Editing a minibinder against a DUF559 domain-containing protein

Target sequence: MQNNPFAREMRSDPTPAEREFWTLLLPFRENGWHIRRQAPIGSFVVDFVCKRIGVIFEIDGETHYIDGAAEKDAARTAYLASRGYRVVRFTNDEVLRESDGVYWELMDLFGDPAEGWAVPENWQK

Starting binder, 86 residues: MMKEKIKKAVKLIKKYGGKEAEKNPEFKELIKEIKEEASSSGSEEAWEYAGIILGPRLSRYDGFPKFSAAHAAEDFFKLVQLLEQQ

Co-folded model of the target and the binder:
């Protein structure tokens, strides 16, 4: 019987932190930013992606520090960068316990939703 | 409409800071109007939208509860009740 230590990466069920992050994205999604969950990029499935500005969000849990995972994470990050994606990582604790800090980082990336839904000029692609 | 009122409320917070904005009569009226639009919409997302935009800005001042997206709609409702009691 084969055990896959990375079985979670193929599941569609969101963690509590992934659910909260999706909720934090609501003002940005309502202001025109298209963000997909559990999106395939090449052979990988990423937690969240906004293709328009080439940003991937990964909500990292404790399981990302399992032995052997660092080399796979580096290869994954290098591949995603070769496809034009910047990976922004948050820990579960940051999302669940520091939601305001995460929100402010999202504002830096997408602009202030209270100023309308205009894409900042330096993020045109 | 609700989004424009939220923009105005944010502008007042930016101008005066969260605690002083809460004392501002225009801010209080905007919050009341936002609440009425969210209520009449029948949409939980309207409450969440207001709470997520306003909450982080208000919570960085003084002893407000720490902002959480999971409680953003409830936190906005509590703000409405607080201002109505003033």
């Amino acid at each position: 019987m084969q055990n896959n230590p990375f079985a979670r990466e193929m599941r569609s069920d969101p963690t509590p932190a992934e659910r909260e992050f999706w909720t934090l994205l609501l003002p940005f999604r309502e202001n025109g930013w298209h963000i997909r969950r559990q999106a395939p990029i090449g052979s990988f499935v990423v937690d969240f992606v906004c293709k328009r500005i080439g940003v991937i969000f990964e909500i990292d849990g404790e399981t990302h520090y399992i032995d052997g995972a660092a080399e796979k994470d580096a290869a994954r990050t290098a591949y995603l960068a070769s496809r034009g994606y910047r990976v922004v990582r948050f820990t579960n604790d940051e999302v669940l316990r520091e939601s305001d800090g995460v929100y402010w980082e999202l504002m830096d990336l997408f602009g202030d939703p209270a100023e309308g839904w205009a894409v900042p000029e330096n993020w045109q692609k | 409409m609700m989004k424009e009122k939220i923009k105005k409320a944010v502008k007042l917070i930016k101008k005066y800071g969260g605690k002083e904005a809460e004392k501002n009569p225009e801010f209080k009226e905007l919050i009341k109007e936002i609440k009425e639009e969210a209520s009449s919409s029948g949409s939980e997302e309207a409450w969440e939208y207001a709470g997520i935009i306003l909450g982080p800005r208000l919570s960085r001042y003084d002893g407000f509860p720490k902002f959480s997206a999971a409680h953003a709609a409830e936190d906005f409702f509590k703000l409405v009740q607080l201002l109505e009691q003033q």

The site on this DUF559 domain-containing protein is mostly helical and spans target residues E20 to E30 and V95 to G116. It mixes hydrophobic side chains, such as L24, P27, Y103 and W104, with acidic ones. The binder meets it with helix 1, helix 4 and the loop that follows helix 4. All structures and binding effects here are computed, not measured. Edits are always to the binder, and each mutant is compared with the parent, the best design so far.

1. Binder I53, in helix 4, rests on target P27. What does I53M do? Result: The mutant is a better predicted binder and becomes the parent. M53 keeps target P27 and reaches P113 and A114, while binder Y49 gains target L26 and binder R57 gains target M107. The longer, flexible methionine probably spans a nonpolar patch that isoleucine only partly covers.

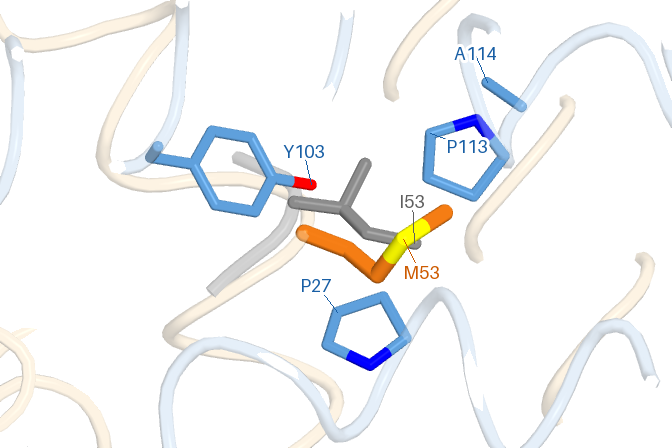
I53M beside target P27, Y103, P113 and A114, with the old side chain gray, the new one orange and target residues blue. These views use one predicted model apiece and draw its polar contacts as dashes; the text goes by what most predictions agree on, which may be fewer bonds.

2. Binder K7, in helix 1, touches target A114. In the loop, binder A69 lies against target E20 and L24, with backbone hydrogen bonds to E20 and S99. How does K7I+A69W fare? Result: It is a far poorer predicted binder, with no reliable placement on the target. Tryptophan may be too bulky for this spot, though the effects of the two edits cannot be separated.

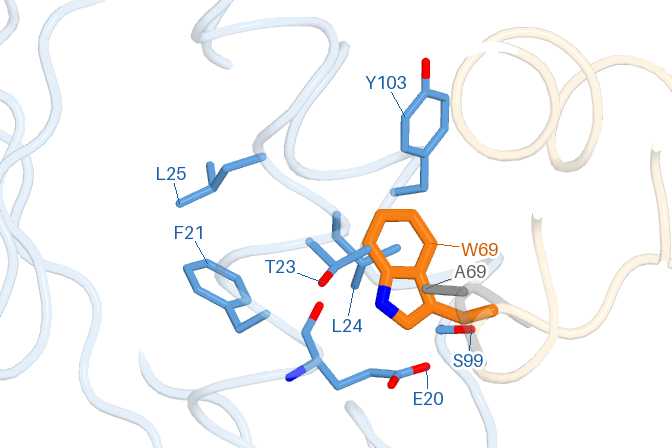
A69W laid onto the parent's pose, near target E20, T23, L24 and S99.

3. Binder M53 covers target P27, P113 and A114. Binder R57, a turn along helix 4, lies on target W104 and M107 and forms a salt bridge with D112. What follows from M53R+R57L? Result: The pair gives a far poorer predicted binder whose pose is uncertain. Plausibly, one edit puts charge on a nonpolar patch while the other removes a charge that had a partner.

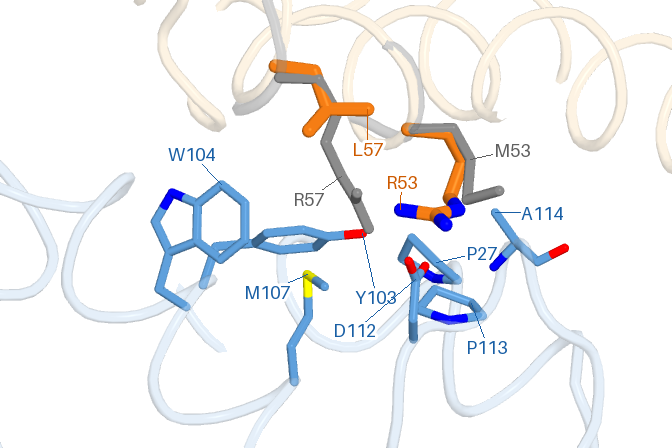
M53R+R57L laid onto the parent's pose, near target P27, W104, M107, D112 and P113.

4. Binder E48, in helix 4, touches target T23, and the backbone of binder A70, in the loop, hydrogen-bonds to target E20. Does E48K+A70R change anything? Result: Predicted binding is about the same, and the parent stays. K48 only grazes target T23, while R70 keeps the backbone bond and leans on target E20. Added positive charge seems to bring no net benefit here.

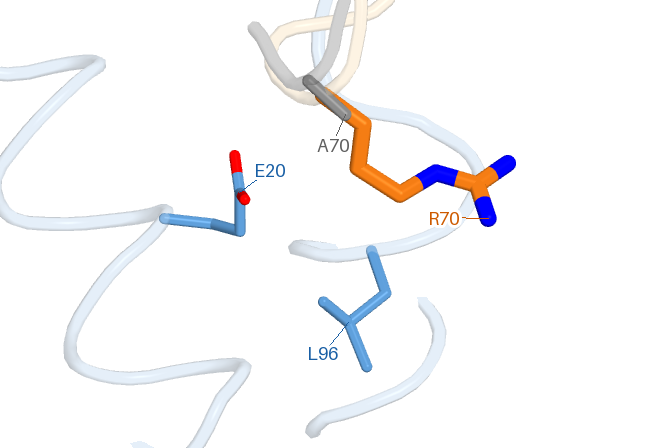
A70R with target E20 and L96.

5. In the binder's loop, K66 forms a salt bridge with target E98, F67 lies against target L24, S99 and D100, and A69 bonds through its backbone to target E20 and S99. What about K66R+F67Q+A69K? Result: This is a poorer predicted binder. R66 and Q67 hold no lasting contact, K69 merely brushes target R97 to S99, and binder A70 loses its bond to target E20. The loop appears to loosen, and new hydrogen bonds to target D100 and Y103 do not compensate.

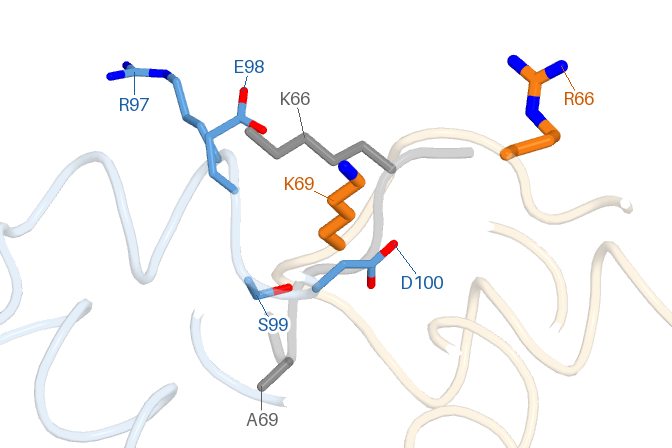
A69K and K66R near target R97 to D100, with the parent laid onto the mutant's pose.

6. In helix 4, binder Y49 meets target L26, P27 and E30, and binder I52 sits among target T23, L26, P27 and Y103. How does Y49F+I52E compare? Result: The mutant is a far poorer predicted binder and cannot be placed with confidence. Burying a carboxylate at position 52 seems a likelier cause than losing the tyrosine hydroxyl, but neither edit is tested alone.

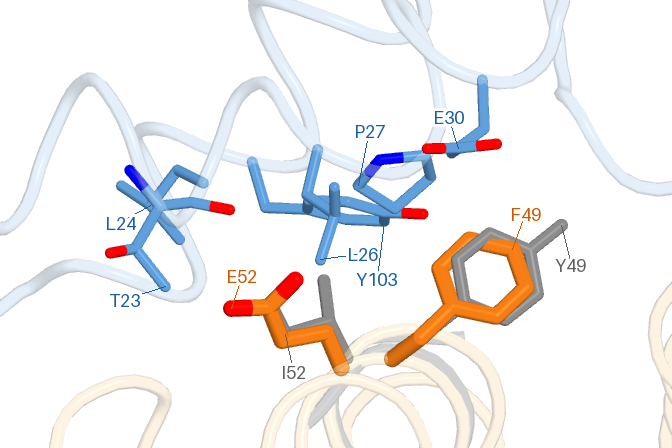
Y49F+I52E laid onto the parent's pose, near target T23, L26, P27, E30 and Y103.

7. Binder K7 touches target A114, binder M53 spans target P27, P113 and A114, and binder A69 adjoins target E20 and L24. What does K7W+M53I+A69S do? Result: A far poorer predicted binder emerges, without a dependable pose. Restoring isoleucine undoes the earlier gain and probably contributes, while the shares of the other edits are unknown.

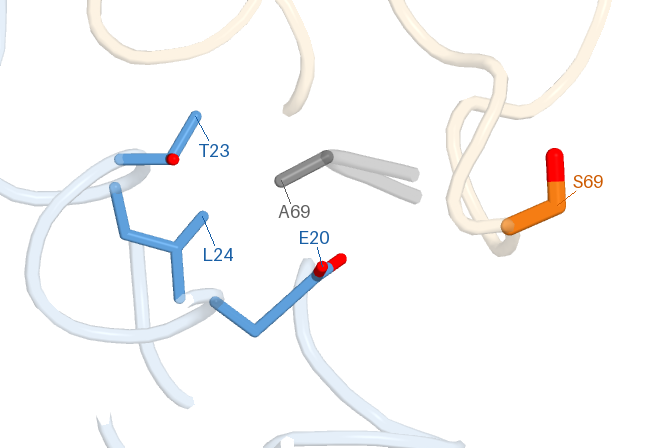
A69S laid onto the parent's pose, near target E20, T23 and L24.

8. The ring of binder F67 rests on target L24, S99 and D100. What is the effect of F67A? Result: This edit alone makes a far poorer predicted binder. A67 loses target L24 and scarcely reaches S99 and D100, although binder P56 and S59 pick up target D100. The ring likely anchors the loop by filling space that a methyl group cannot.

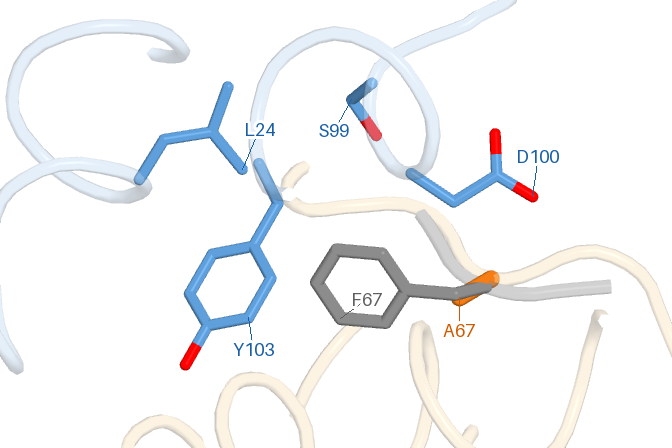
F67A with target L24, S99, D100 and Y103.

9. Binder M53 lies on target P27, P113 and A114, binder K66 pairs with target E98, and binder A70 bonds to target E20. How does M53Q+K66P+A70M fare? Result: It is a far poorer predicted binder. Q53 keeps target P27 and hydrogen-bonds to Y103 but gives up P113 and A114. P66 makes no stable contact, while M70 adds packing against target E20 and L96. The lost nonpolar coverage and salt bridge probably outweigh the gains, and proline may also distort the loop.

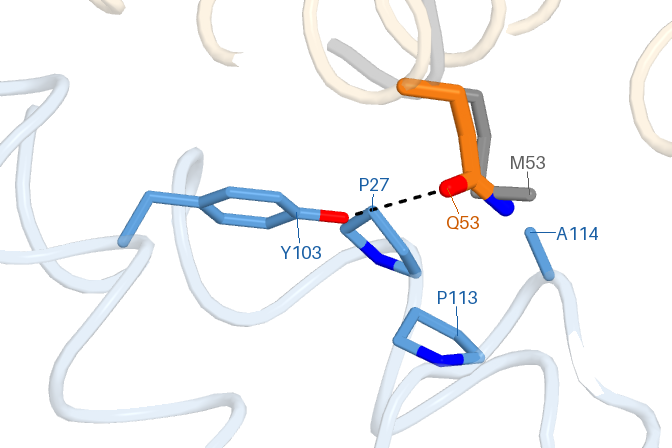
M53Q with target P27, Y103, P113 and A114.

10. Binder K66 forms a salt bridge with target E98. What happens with K66H? Result: The mutant is a poorer predicted binder. H66 hydrogen-bonds to the backbone of target R97 instead. Shorter and mostly neutral, histidine is probably a weaker match than lysine for this acidic edge.

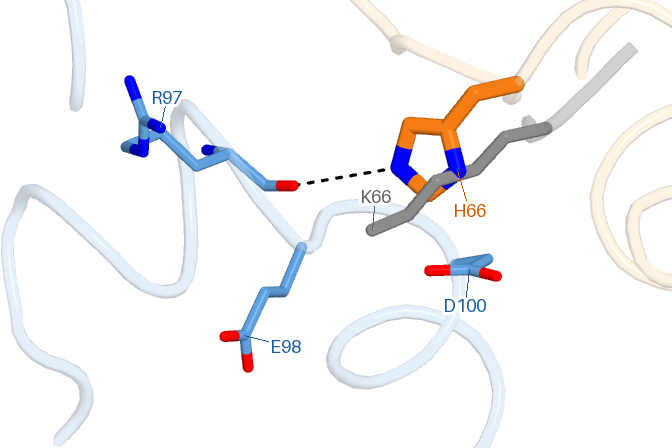
K66H with target R97, E98 and D100.

11. In helix 4, binder P56 touches target Y103, and binder R57 engages target W104, M107 and D112. What does P56A+R57F do? Result: Together the edits make a far poorer predicted binder. A56 still meets target Y103, and F57 still meets target W104 and M107, but the salt bridge to target D112 is gone. That suggests the arginine's charge matters, though replacing proline could also alter the helix.

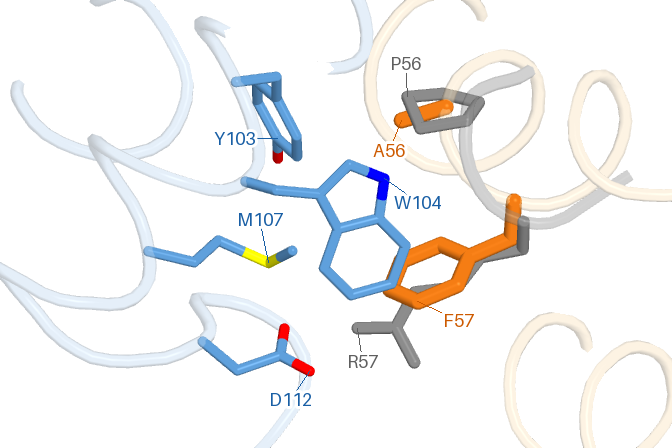
P56A+R57F with target Y103, W104, M107 and D112.

12. Binder E48 lies against target T23. How does E48H compare? Result: It is a poorer predicted binder. H48 still touches target T23, and binder I52 slips off target L26. These small changes do not clearly explain the outcome.

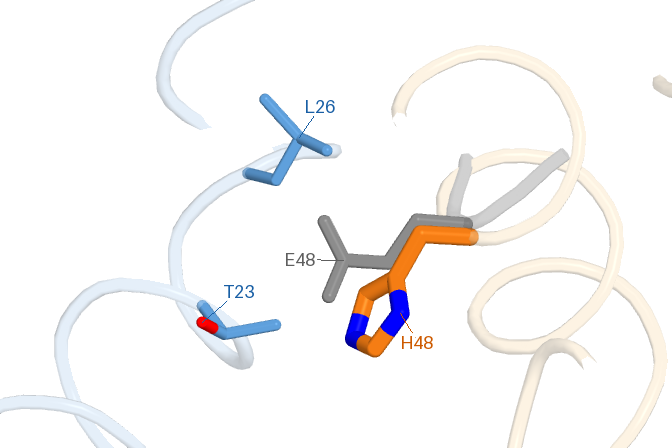
E48H with target T23 and L26.

13. Binder E48 touches target T23, while binder A69 adjoins target E20 and L24 and bonds through its backbone to E20 and S99. What comes of E48I+A69V? Result: This is a better predicted binder, and both edits enter the parent. V69 nestles among target E20, T23, L24 and S99, keeping the backbone bond to S99 but not to E20. I48 only skims target T23 and L26, and binder I52 trades target L26 for L24. Valine may fill a small hollow more fully than alanine, though removing an acid near an acidic target could also help.

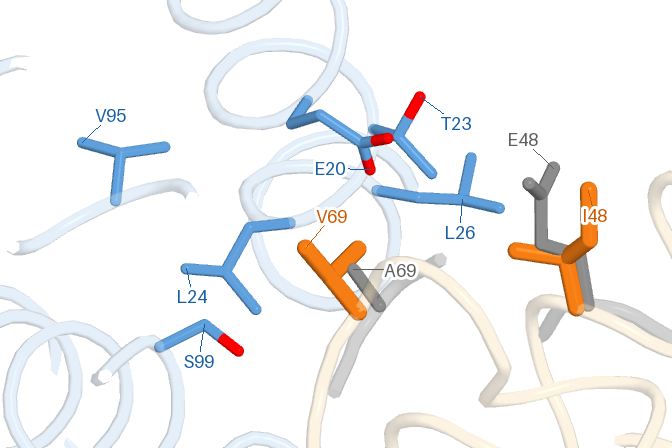
E48I+A69V with target E20, T23, L24, L26 and S99.

14. Binder F67 still sits on target L24, S99 and D100. What does F67V do? Result: The mutant is a far poorer predicted binder. V67 misses target L24 and makes only glancing contact with S99 and D100. As with alanine, a nonpolar side chain seems insufficient without the ring's reach.

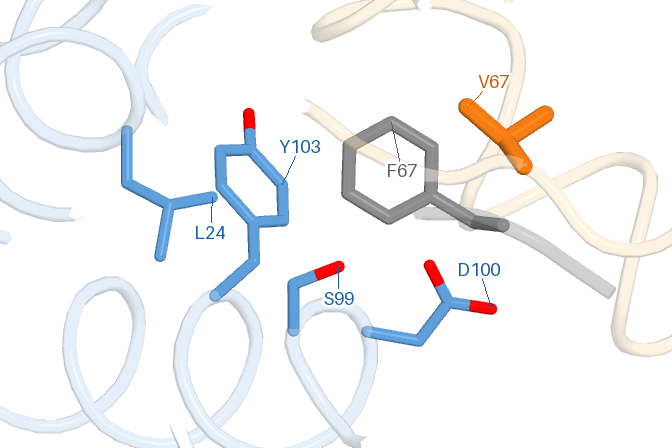
F67V with target L24, S99, D100 and Y103.

15. Binder K7 rests on target A114. How does K7Q fare? Result: It is a comparable predicted binder, so the parent keeps lysine. Q7 also touches target A114, which suggests that this contact needs no positive charge.

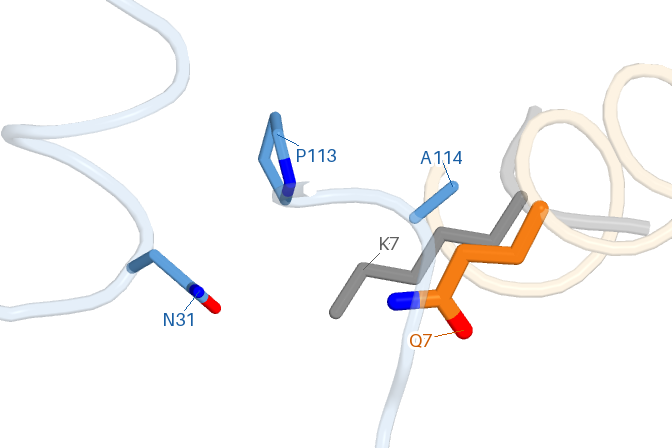
K7Q with target N31, P113 and A114.

16. Binder S68, in the loop, lightly brushes target L96 and S99. Binder D62, also in a loop, and D75, in helix 5, have no persistent target contact. What about D62N+S68Y+D75F? Result: The mutant is a better predicted binder and becomes the parent. Y68 lies against target R97, while N62 and F75 stay off the interface. Binder A70 now leans on target E20, and binder P56 gains target D100 and swaps its packing on target W104 for a backbone hydrogen bond. Aromatic rings sit well against arginine, so Y68 is a plausible contributor, but no edit is isolated.

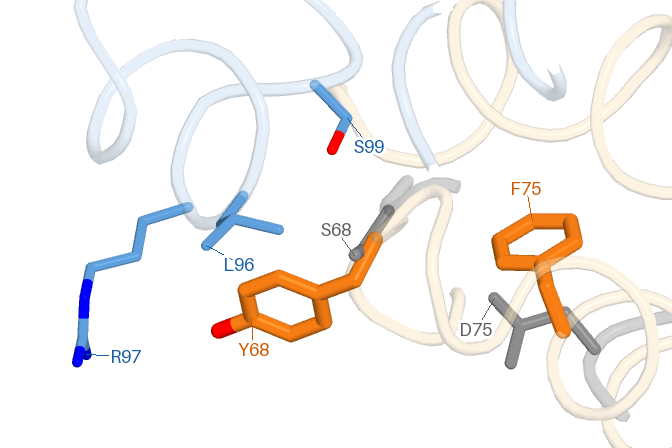
S68Y and D75F, with target L96, R97 and S99.

17. Binder F67, now beside Y68, contacts target L24, S99 and D100. What is the effect of F67L? Result: Leucine gives a far poorer predicted binder. L67 makes a backbone hydrogen bond to target D100 but loses the ring's packing, and binder R57 and A70 lose their packing on target M107 and E20, respectively. Even a sizeable aliphatic group apparently cannot replace the flat ring.

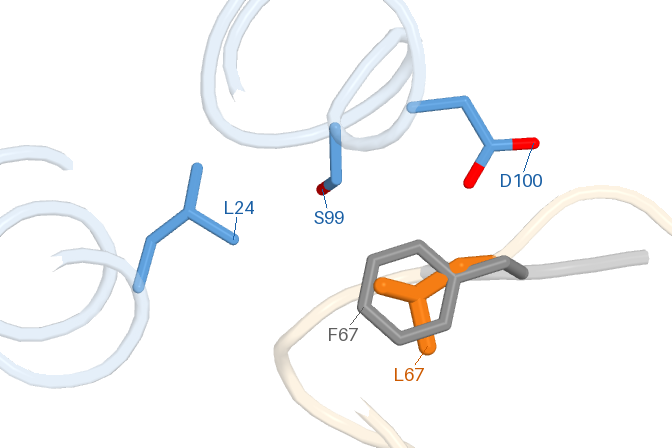
F67L with target L24, S99 and D100.

18. Binder M53 covers target P27, P113 and A114, and binder F67 covers target L24, S99 and D100. How does M53D+F67H compare? Result: It is a far poorer predicted binder, with no trustworthy pose. Both edits put polar groups where nonpolar ones fit, which likely explains the loss, though histidine's own effect remains unknown.

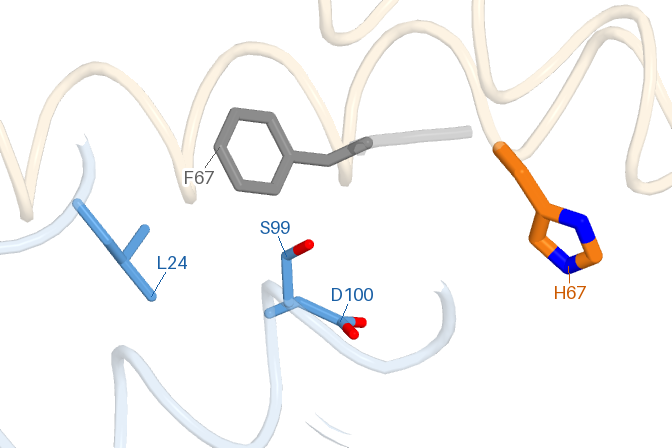
F67H laid onto the parent's pose, near target L24, S99 and D100.

The best design is mutant 16, which carries E48I+I53M+D62N+S68Y+A69V+D75F. It is a far better predicted binder than the starting design, and its interface is modelled with confidence.

Final sequence: MMKEKIKKAVKLIKKYGGKEAEKNPEFKELIKEIKEEASSSGSEEAWIYAGIMLGPRLSRYNGFPKFYVAHAAEFFFKLVQLLEQQ

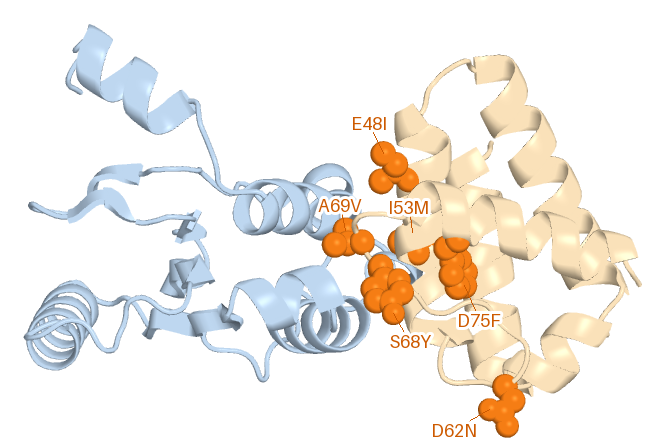
The final complex, with the target pale blue, the binder pale orange and side chains that differ from the start as orange spheres.

The predictions favor a binder whose helix 4 lays Y49, I52 and a long, flexible M53 over the nonpolar surface around target P27. Positive side chains meet the surrounding acids: binder R57 pairs with target D112, binder K14 with target D112 and E115, and binder K3 with target E30. In the binder's loop, they favor phenylalanine at 67 and, on the evidence of combined edits, a compact valine at 69 and tyrosine at 68. Lysine is preferred to histidine at 66, although its salt bridge is absent from the final model, and position 7 accepts lysine or glutamine.

The clearest thing to avoid, by these predictions, is trading binder F67 for a smaller aliphatic residue. Combined edits also argue, less directly, against charged or polar groups at 52 and 53, bulky ones at 69, and removing the positive charge at 57.